Editing a minibinder against a GreA/GreB family elongation factor

The target was a GreA/GreB family elongation factor from Cytophagales.

Target sequence: MMTTGQKRIVTLEDYNRLMQLIEPLRVKREMPLHVEHLLARLGNAELVDQQEVGKNIITMNTKMLLKNLSNGREAQITLAYPKEANHLNSRISIFSDIGVSLLGSKRGEVVTWQTPVGQGQFCVEEVLYQPEAAKEFQL

Starting binder sequence: MSKFEKYSEEELREILQKFMNRYEEYYGDSLKPLLDINTLTKEELVKAADYLDKKIEEYKKKYLQ

Structure prediction before any mutation:
């Protein structure tokens, strides 16, 4: 059974910026299902000040090491806003299935998402760069 | 029955490389850090081809038609 009522930790800055990006999609009256899931998670999030967020929380623009639990492979990715996503730099859009699953998770947490070959499980092994921990609050 | 079952594994890997590139172009996401097509079985290659074909067609219908 998937956990219900578990809150994800999201900074106020990320929350506000994400809501501004989602609002135009709502006006078009057709919003992809995974964006609806993101909206629901934001509505249930524990909101924290960007200067107070823990170092191990996945925030926007965080670079992390993910481990695929089915084959043991690791990948470095960055969680990015949609227009900044770039496969050459492993920047995964927040509007992707895996992006939605990563926001607000913690180092050591296992996240799941639908992959091209089935349901995948990935562990957030390391947080390699978090803007808030580096005191880089613009973006 | 998937339309991709008729292809060999070598052909499917070529198809998937093209589909992954098109998916990344359309959706702005990279699947390469998370999916290594060289380790997939034929069954997995067929499933991935079906999945990506569907996503590419959904994008075309929504934004290009």
């Amino acid at each position: 059974m998937m956990t219900t009522g578990q809150k994800r930790i999201v900074t106020l800055e990320d929350y506000n910026r994400l809501m501004q990006l989602i609002e135009p999609l709502r006006v078009k009256r057709e919003m992809p299902l995974h964006v609806e899931h993101l909206l629901a998670r934001l509505g249930n999030a524990e909101l924290v000040d960007q200067q107070e967020v823990g170092k191990n929380i996945i925030t926007m623009n965080t670079k992390m090491l993910l481990k695929n639990l089915s084959n043991g492979r690791e990948a470095q990715i960055t969680l990015a806003y949609p227009k900044e996503a770039n496969h050459l730099n492993s920047r995964i859009s927040i509007f992707s299935d895996i992006g939605v699953s990563l926001l607000g998770s913690k180092r050591g947490e296992v996240v799941t998402w639908q992959t091209p070959v089935g349901q995948g499980q990935f562990c957030v092994e390391e947080v390699l760069y978090q803007p808030e921990a580096a005191k880089e609050f613009q973006l | 029955m998937s339309k991709f079952e008729k292809y060999s594994e070598e052909e499917l890997r070529e198809i998937l490389q093209k589909f992954m590139n098109r998916y990344e172009e359309y959706y702005g996401d990279s699947l390469k850090p998370l999916l290594d097509i060289n380790t997939l079985t034929k069954e997995e290659l067929v499933k991935a081809a079906d999945y990506l074909d569907k996503k590419i067609e959904e994008y075309k219908k929504k934004y290009l038609q």

All structures and binding effects here were computed, not measured, and may be mistaken.

Round 1. K47Q, in the binder's second helix, left predicted binding about the same. Neither the lysine nor the glutamine version could be placed reliably on the target, so there were no contacts to compare. The starting design was retained.

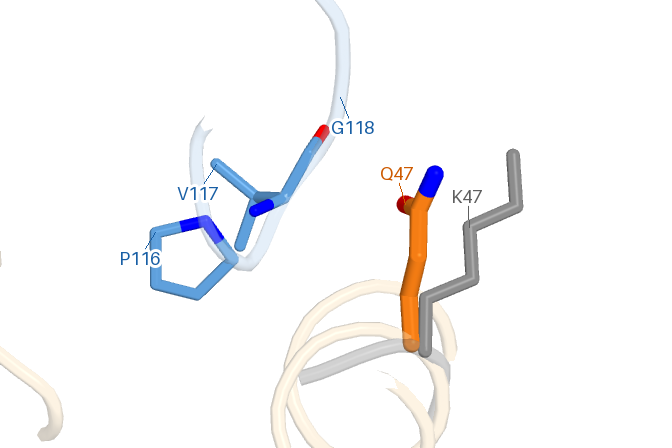
K47Q near target Pro116, Val117 and Gly118, with the old side chain gray, the new one orange and target residues blue. In every panel, a dashed line is a polar contact in that particular model; a bond that most other predictions lack is treated as absent in the text.

Round 2. S30I, in the binder's loop, made predicted binding much stronger. The binder now had a well-defined pose, with Ile30 against target Ile77 and Ile92. Replacing a small polar side chain with a branched hydrocarbon probably gave the loop an anchor on this hydrophobic patch. This became the best design so far.

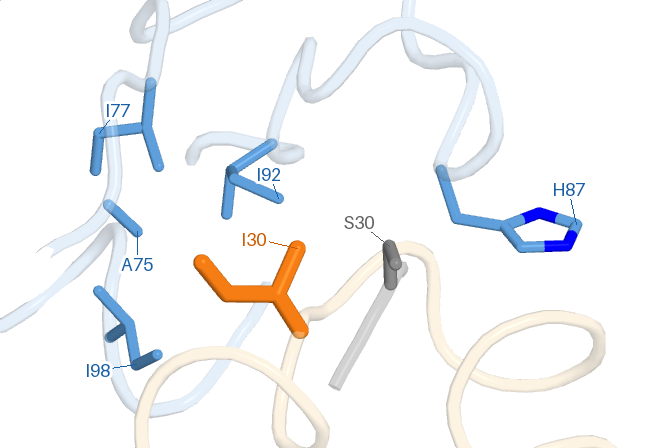
S30I with target Ala75, Ile77, His87, Ile92 and Ile98.

Round 3. With the loop edits D29E+L34I, predicted binding was much weaker. Binder Asp29 had rested against target Ser96 and Ile98, while Leu34 had packed against target Glu74, Ala75 and Phe122 and made backbone hydrogen bonds to Asn68 and Asn71. No reliable pose remained. Isoleucine branches next to the backbone and may have distorted the loop, but either edit could have been responsible.

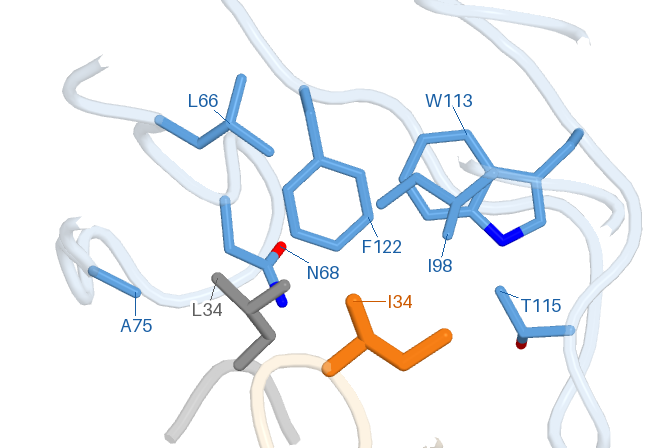
L34I among target residues including Leu66, Asn68, Ala75 and Phe122.

Round 4. P33I, also in the loop, weakened predicted binding greatly. Isoleucine kept proline's contact with target Ala75 but lost the backbone hydrogen bond to Arg73. Binder Leu34 gained target Trp113 while losing its contacts with Asn71, Glu74 and Ala75. Proline's ring may have held this stretch in a shape that suited the target.

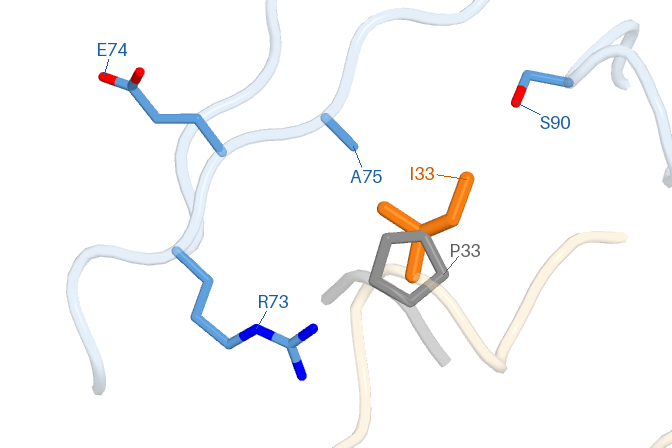
P33I beside target Arg73, Glu74, Ala75 and Ser90.

Round 5. G28E+A48P gave much weaker predicted binding and left the pose uncertain. In the loop, Gly28 had shared a main-chain hydrogen bond with target Ser93, and in the second helix, Ala48 had touched target Pro116. Losing glycine restricts a loop's turns and proline tends to break helices, so either edit could have disturbed the backbone.

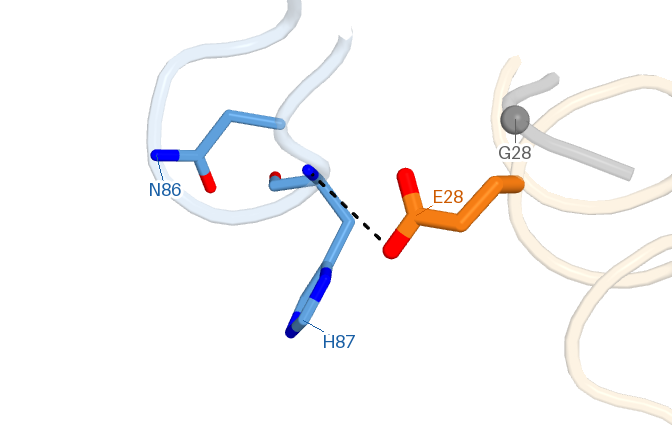
G28E near target Asn86 and His87.

Round 6. After P33D, predicted binding was weaker. Aspartate preserved the backbone hydrogen bond to target Arg73 but not the packing against Ala75, and binder Leu34 again lost target Glu74. Each replacement had kept only part of what proline did, suggesting that both its shape and its nonpolar ring mattered.

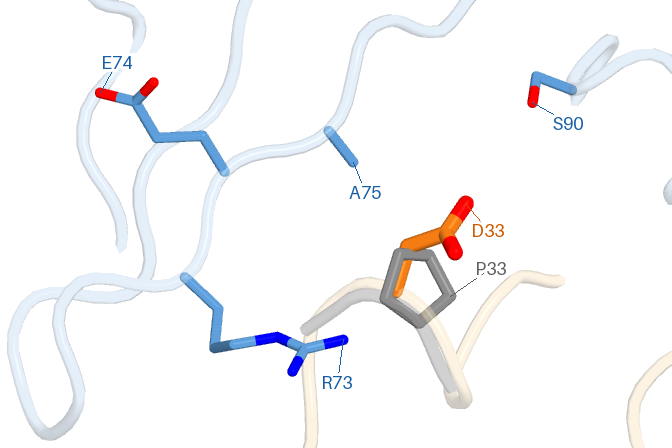
P33D beside target Arg73, Glu74, Ala75 and Ser90.

Round 7. The loop pair L31M+L34M made predicted binding far weaker. Leu31 had lain against target Pro116 and Leu34 against target Glu74, Ala75 and Phe122, but the variant had no dependable placement. Methionine is also hydrophobic, so its different shape or greater flexibility may have been the cost at one or both sites.

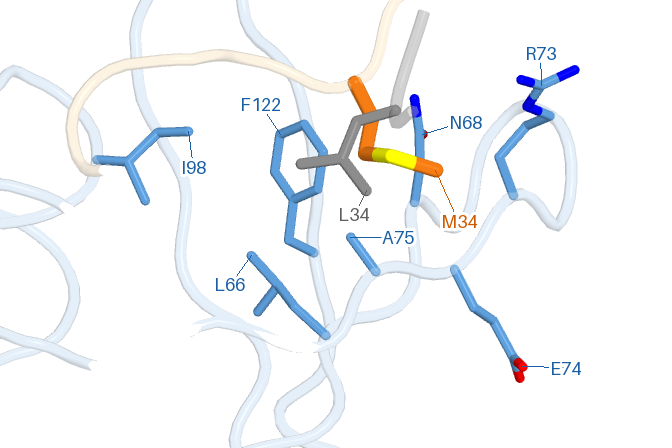
L34M, laid onto the earlier design's pose, with target residues including Asn68, Glu74, Ala75 and Phe122.

Round 8. D29Q strengthened predicted binding. Binder Asp29 had hydrogen-bonded to the backbone of target Asp97, but had also sat near that residue's negative charge. Glutamine kept the packing against target Ser96 and Ile98 without the charge. Relief of repulsion probably outweighed losing both that hydrogen bond and the one between binder Gly28 and target Ser93. The edit was carried forward with S30I.

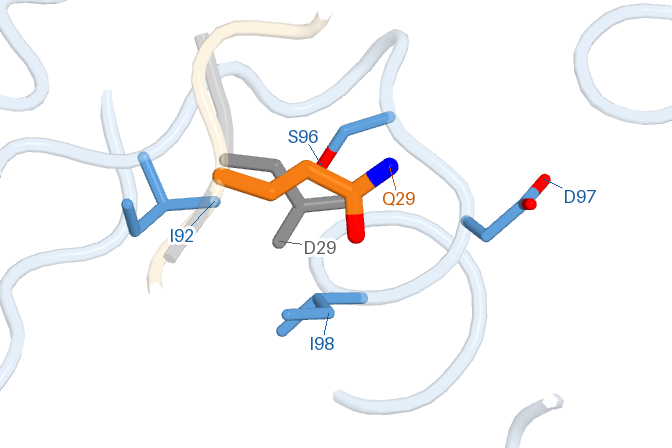
D29Q with target Ile92, Ser96, Asp97 and Ile98.

Round 9. With K47Q+Y51W in the second helix, predicted binding grew stronger. Position 47 still touched target Val117, position 51 still lay along target Gln114, Thr115 and Pro116, and binder Leu35 gained contact with Pro116. Tryptophan's larger ring may have covered this surface better, but K47Q had been tried alone only before there was a reliable pose, so the credit could not be assigned. Both edits joined the best design so far.

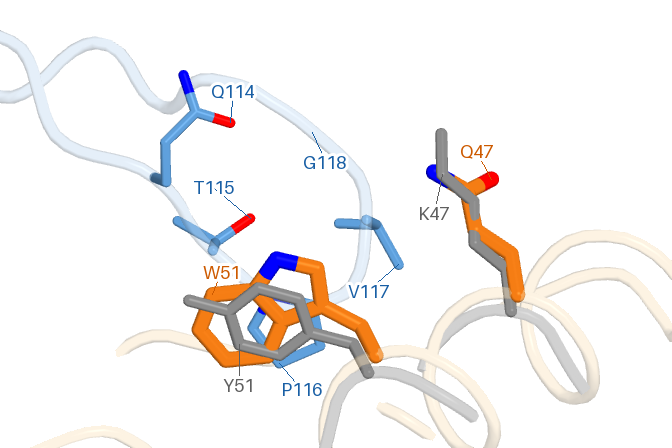
K47Q+Y51W along target residues Gln114 through Gly118.

Round 10. T39E made no appreciable difference to predicted binding. Neither threonine nor glutamate at this loop position held a lasting contact with the target, and the edit was not kept.

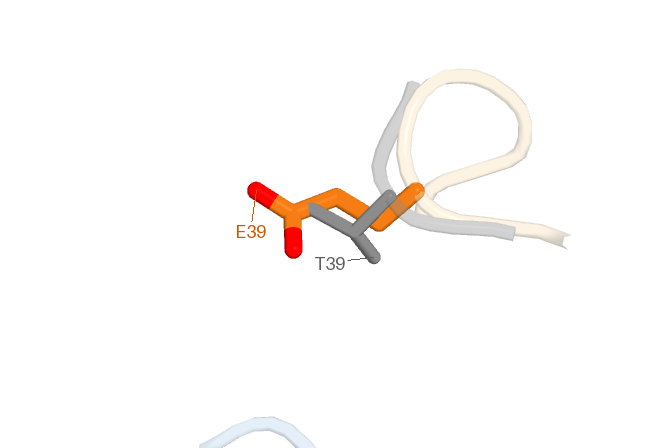
T39E, with no target residue close enough to draw.

Round 11. Y27N, in the first helix, left predicted binding much weaker. Tyr27 had made no persistent target contact, whereas Asn27 touched target Ser96 in a shifted pose. Binder Trp51 reached target Asp97, and binder Lys55 formed a salt bridge with it and a hydrogen bond to target His34. However, Gln29 lost target Ser96 and Ile98, and Pro33 lost its bond to target Arg73. The tyrosine may have supported the loop from within the binder.

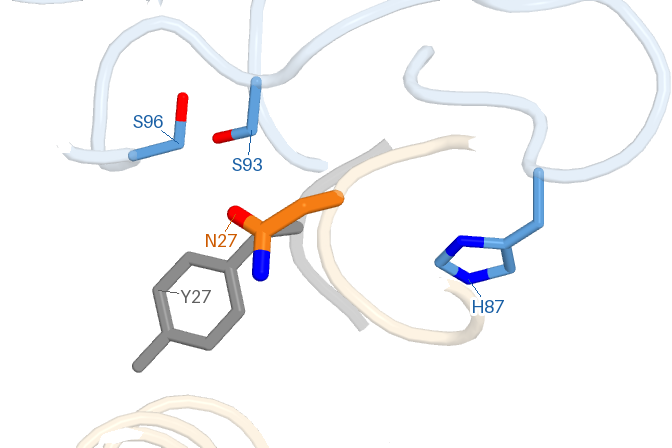
Y27N, with the old binder laid onto the new pose, near target His87, Ser93 and Ser96.

Round 12. L52V, in the second helix, sharply weakened predicted binding. Valine still touched target Pro116, and binder Leu35 gained target Val117, so the contacts did not explain the loss. The shorter side chain may have packed less snugly or favored the helix less.

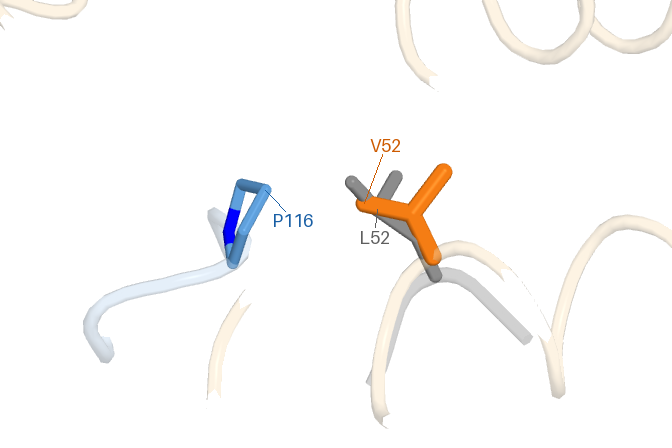
L52V beside target Pro116.

Round 13. After Y23F in the first helix, predicted binding was essentially unchanged. Neither ring engaged the target steadily, so the hydroxyl seemed dispensable. Tyrosine stayed.

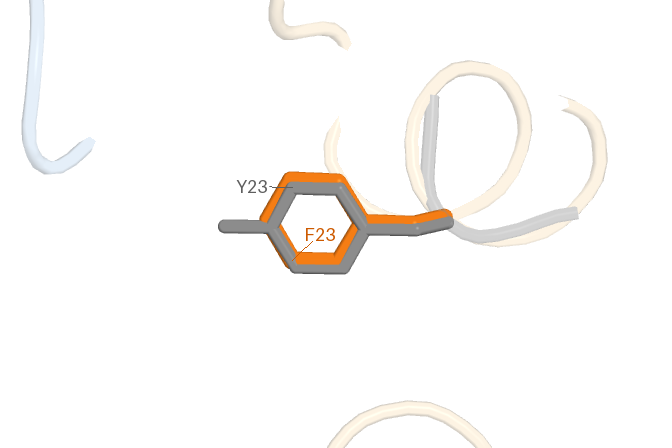
Y23F, with no target residue near enough to show.

Round 14. E57K reversed a charge in the second helix and left predicted binding about level. Neither side chain had a stable target contact, which probably explained the indifference. The edit was dropped.

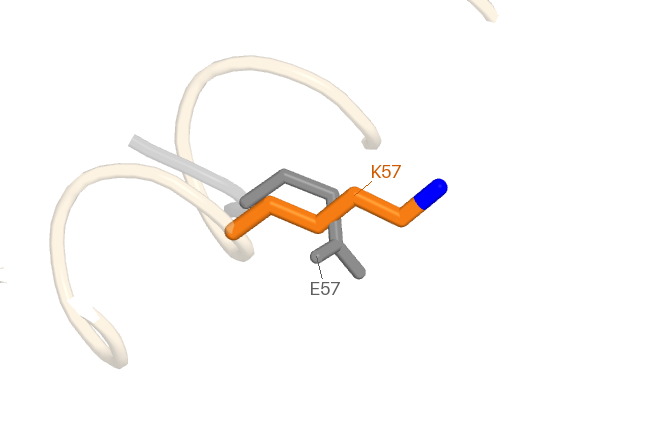
E57K, with no target residue within drawing range.

Round 15. With L34F, predicted binding held about steady. Phenylalanine preserved the backbone hydrogen bonds to target Asn68 and Asn71 and the packing against Glu74, Ala75 and Phe122. It also reached target Leu66, while binder Leu35 gained target Val117. The site evidently had room for a ring, but the added contacts brought no clear benefit, and leucine remained.

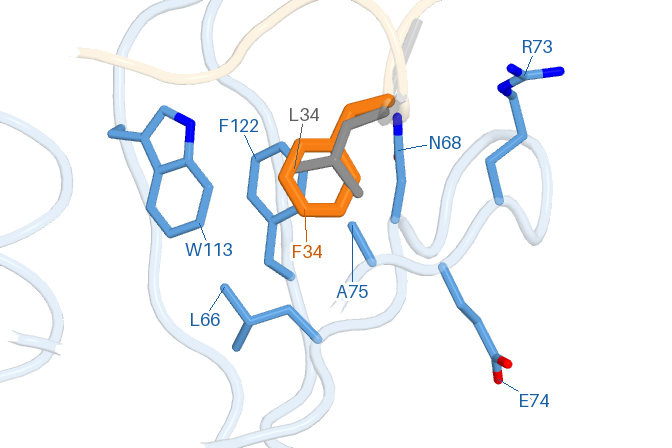
L34F among target residues including Leu66, Glu74, Ala75 and Phe122.

Round 16. T39E+K62R had little effect on predicted binding. Glu39 in the loop only grazed target Asn71, and position 62 in the second helix had no lasting contact before or after. Neither edit was kept.

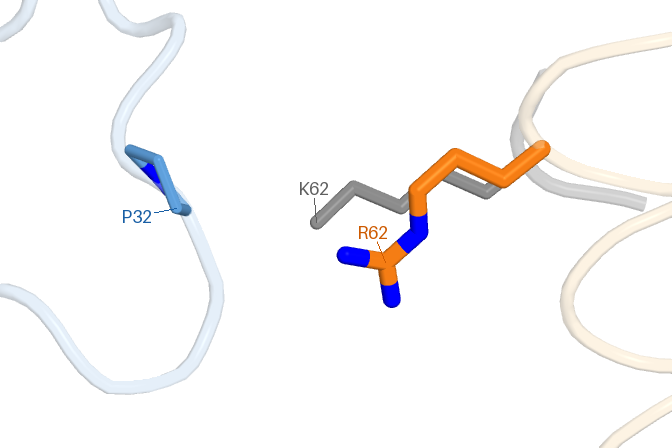
K62R with target Pro32.

Round 17. E25K+Q29M produced far weaker predicted binding. In the first helix, Lys25 packed against target His87, which Glu25 had only brushed, while Met29 kept glutamine's contacts with target Ser96 and Ile98. These contacts offered no explanation, and the charge reversal could not be separated from the loss of the polar amide.

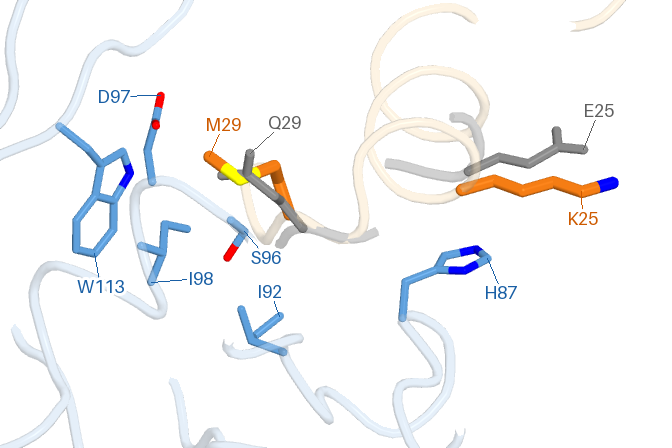
E25K+Q29M with target residues including His87, Ser96, Asp97 and Ile98.

Round 18. A48M made predicted binding much weaker. Like alanine, methionine touched target Pro116, so the contacts alone did not account for the result. A long side chain may have crowded the place where the second helix met the target.

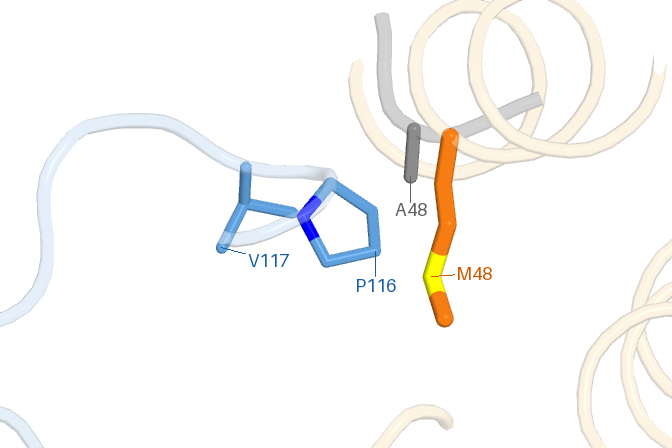
A48M beside target Pro116 and Val117.

Round 19. With Q29F+L34I, predicted binding became far weaker. Gln29 had met target Ser96 and Ile98, and Leu34 the patch around target Phe122, but the variant could not be placed with confidence. Both variants containing L34I had lost their pose, which cast suspicion on that edit, although it was never tried alone.

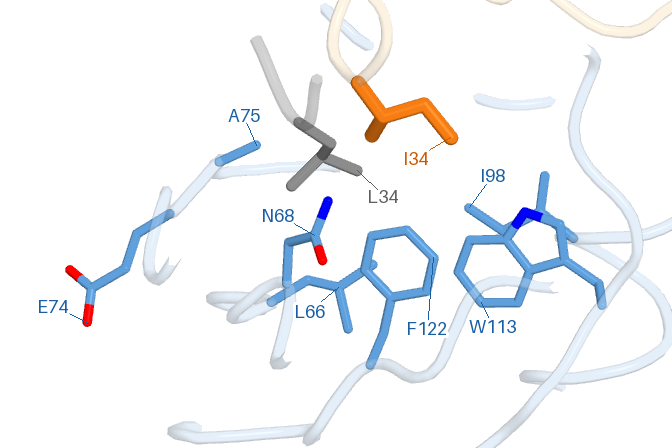
L34I with target residues including Leu66, Glu74, Ala75 and Phe122.

The best design overall came from round 9 and carried D29Q+S30I+K47Q+Y51W. Its predicted binding was much stronger than that of the starting design, and its interface was modelled with confidence.

Final binder sequence: MSKFEKYSEEELREILQKFMNRYEEYYGQILKPLLDINTLTKEELVQAADWLDKKIEEYKKKYLQ

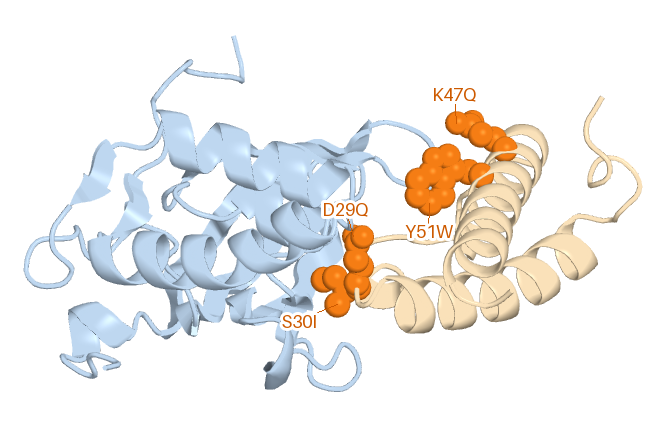
The final complex, with the target pale blue, the binder pale orange and the side chains that differ from the start as orange spheres.

The predictions favored a binder that held this target with a loop and a helix. In the loop, the clearest gain came from a hydrophobic side chain at position 30, against target Ile77 and Ile92. Position 29 did best with neutral, polar glutamine near target Asp97, and position 33 with proline beside target Arg73 and Ala75. Position 34 accepted leucine or phenylalanine against target Ala75 and Phe122, with its backbone bonded to Asn68 and Asn71.

The other patch centered on target Pro116 and Val117, covered by binder Leu31, Leu35 and Leu40 together with the second helix. There the predictions favored Gln47 and Trp51 as a pair, a small alanine at 48 and leucine at 52. They argued against aspartate at 29, replacing Pro33, enlarging Ala48, shortening Leu52 and trading Tyr27 for a small polar residue, even though that tyrosine had no steady target contact. The edits tried at binder positions 23, 39, 57 and 62 offered no predicted gain.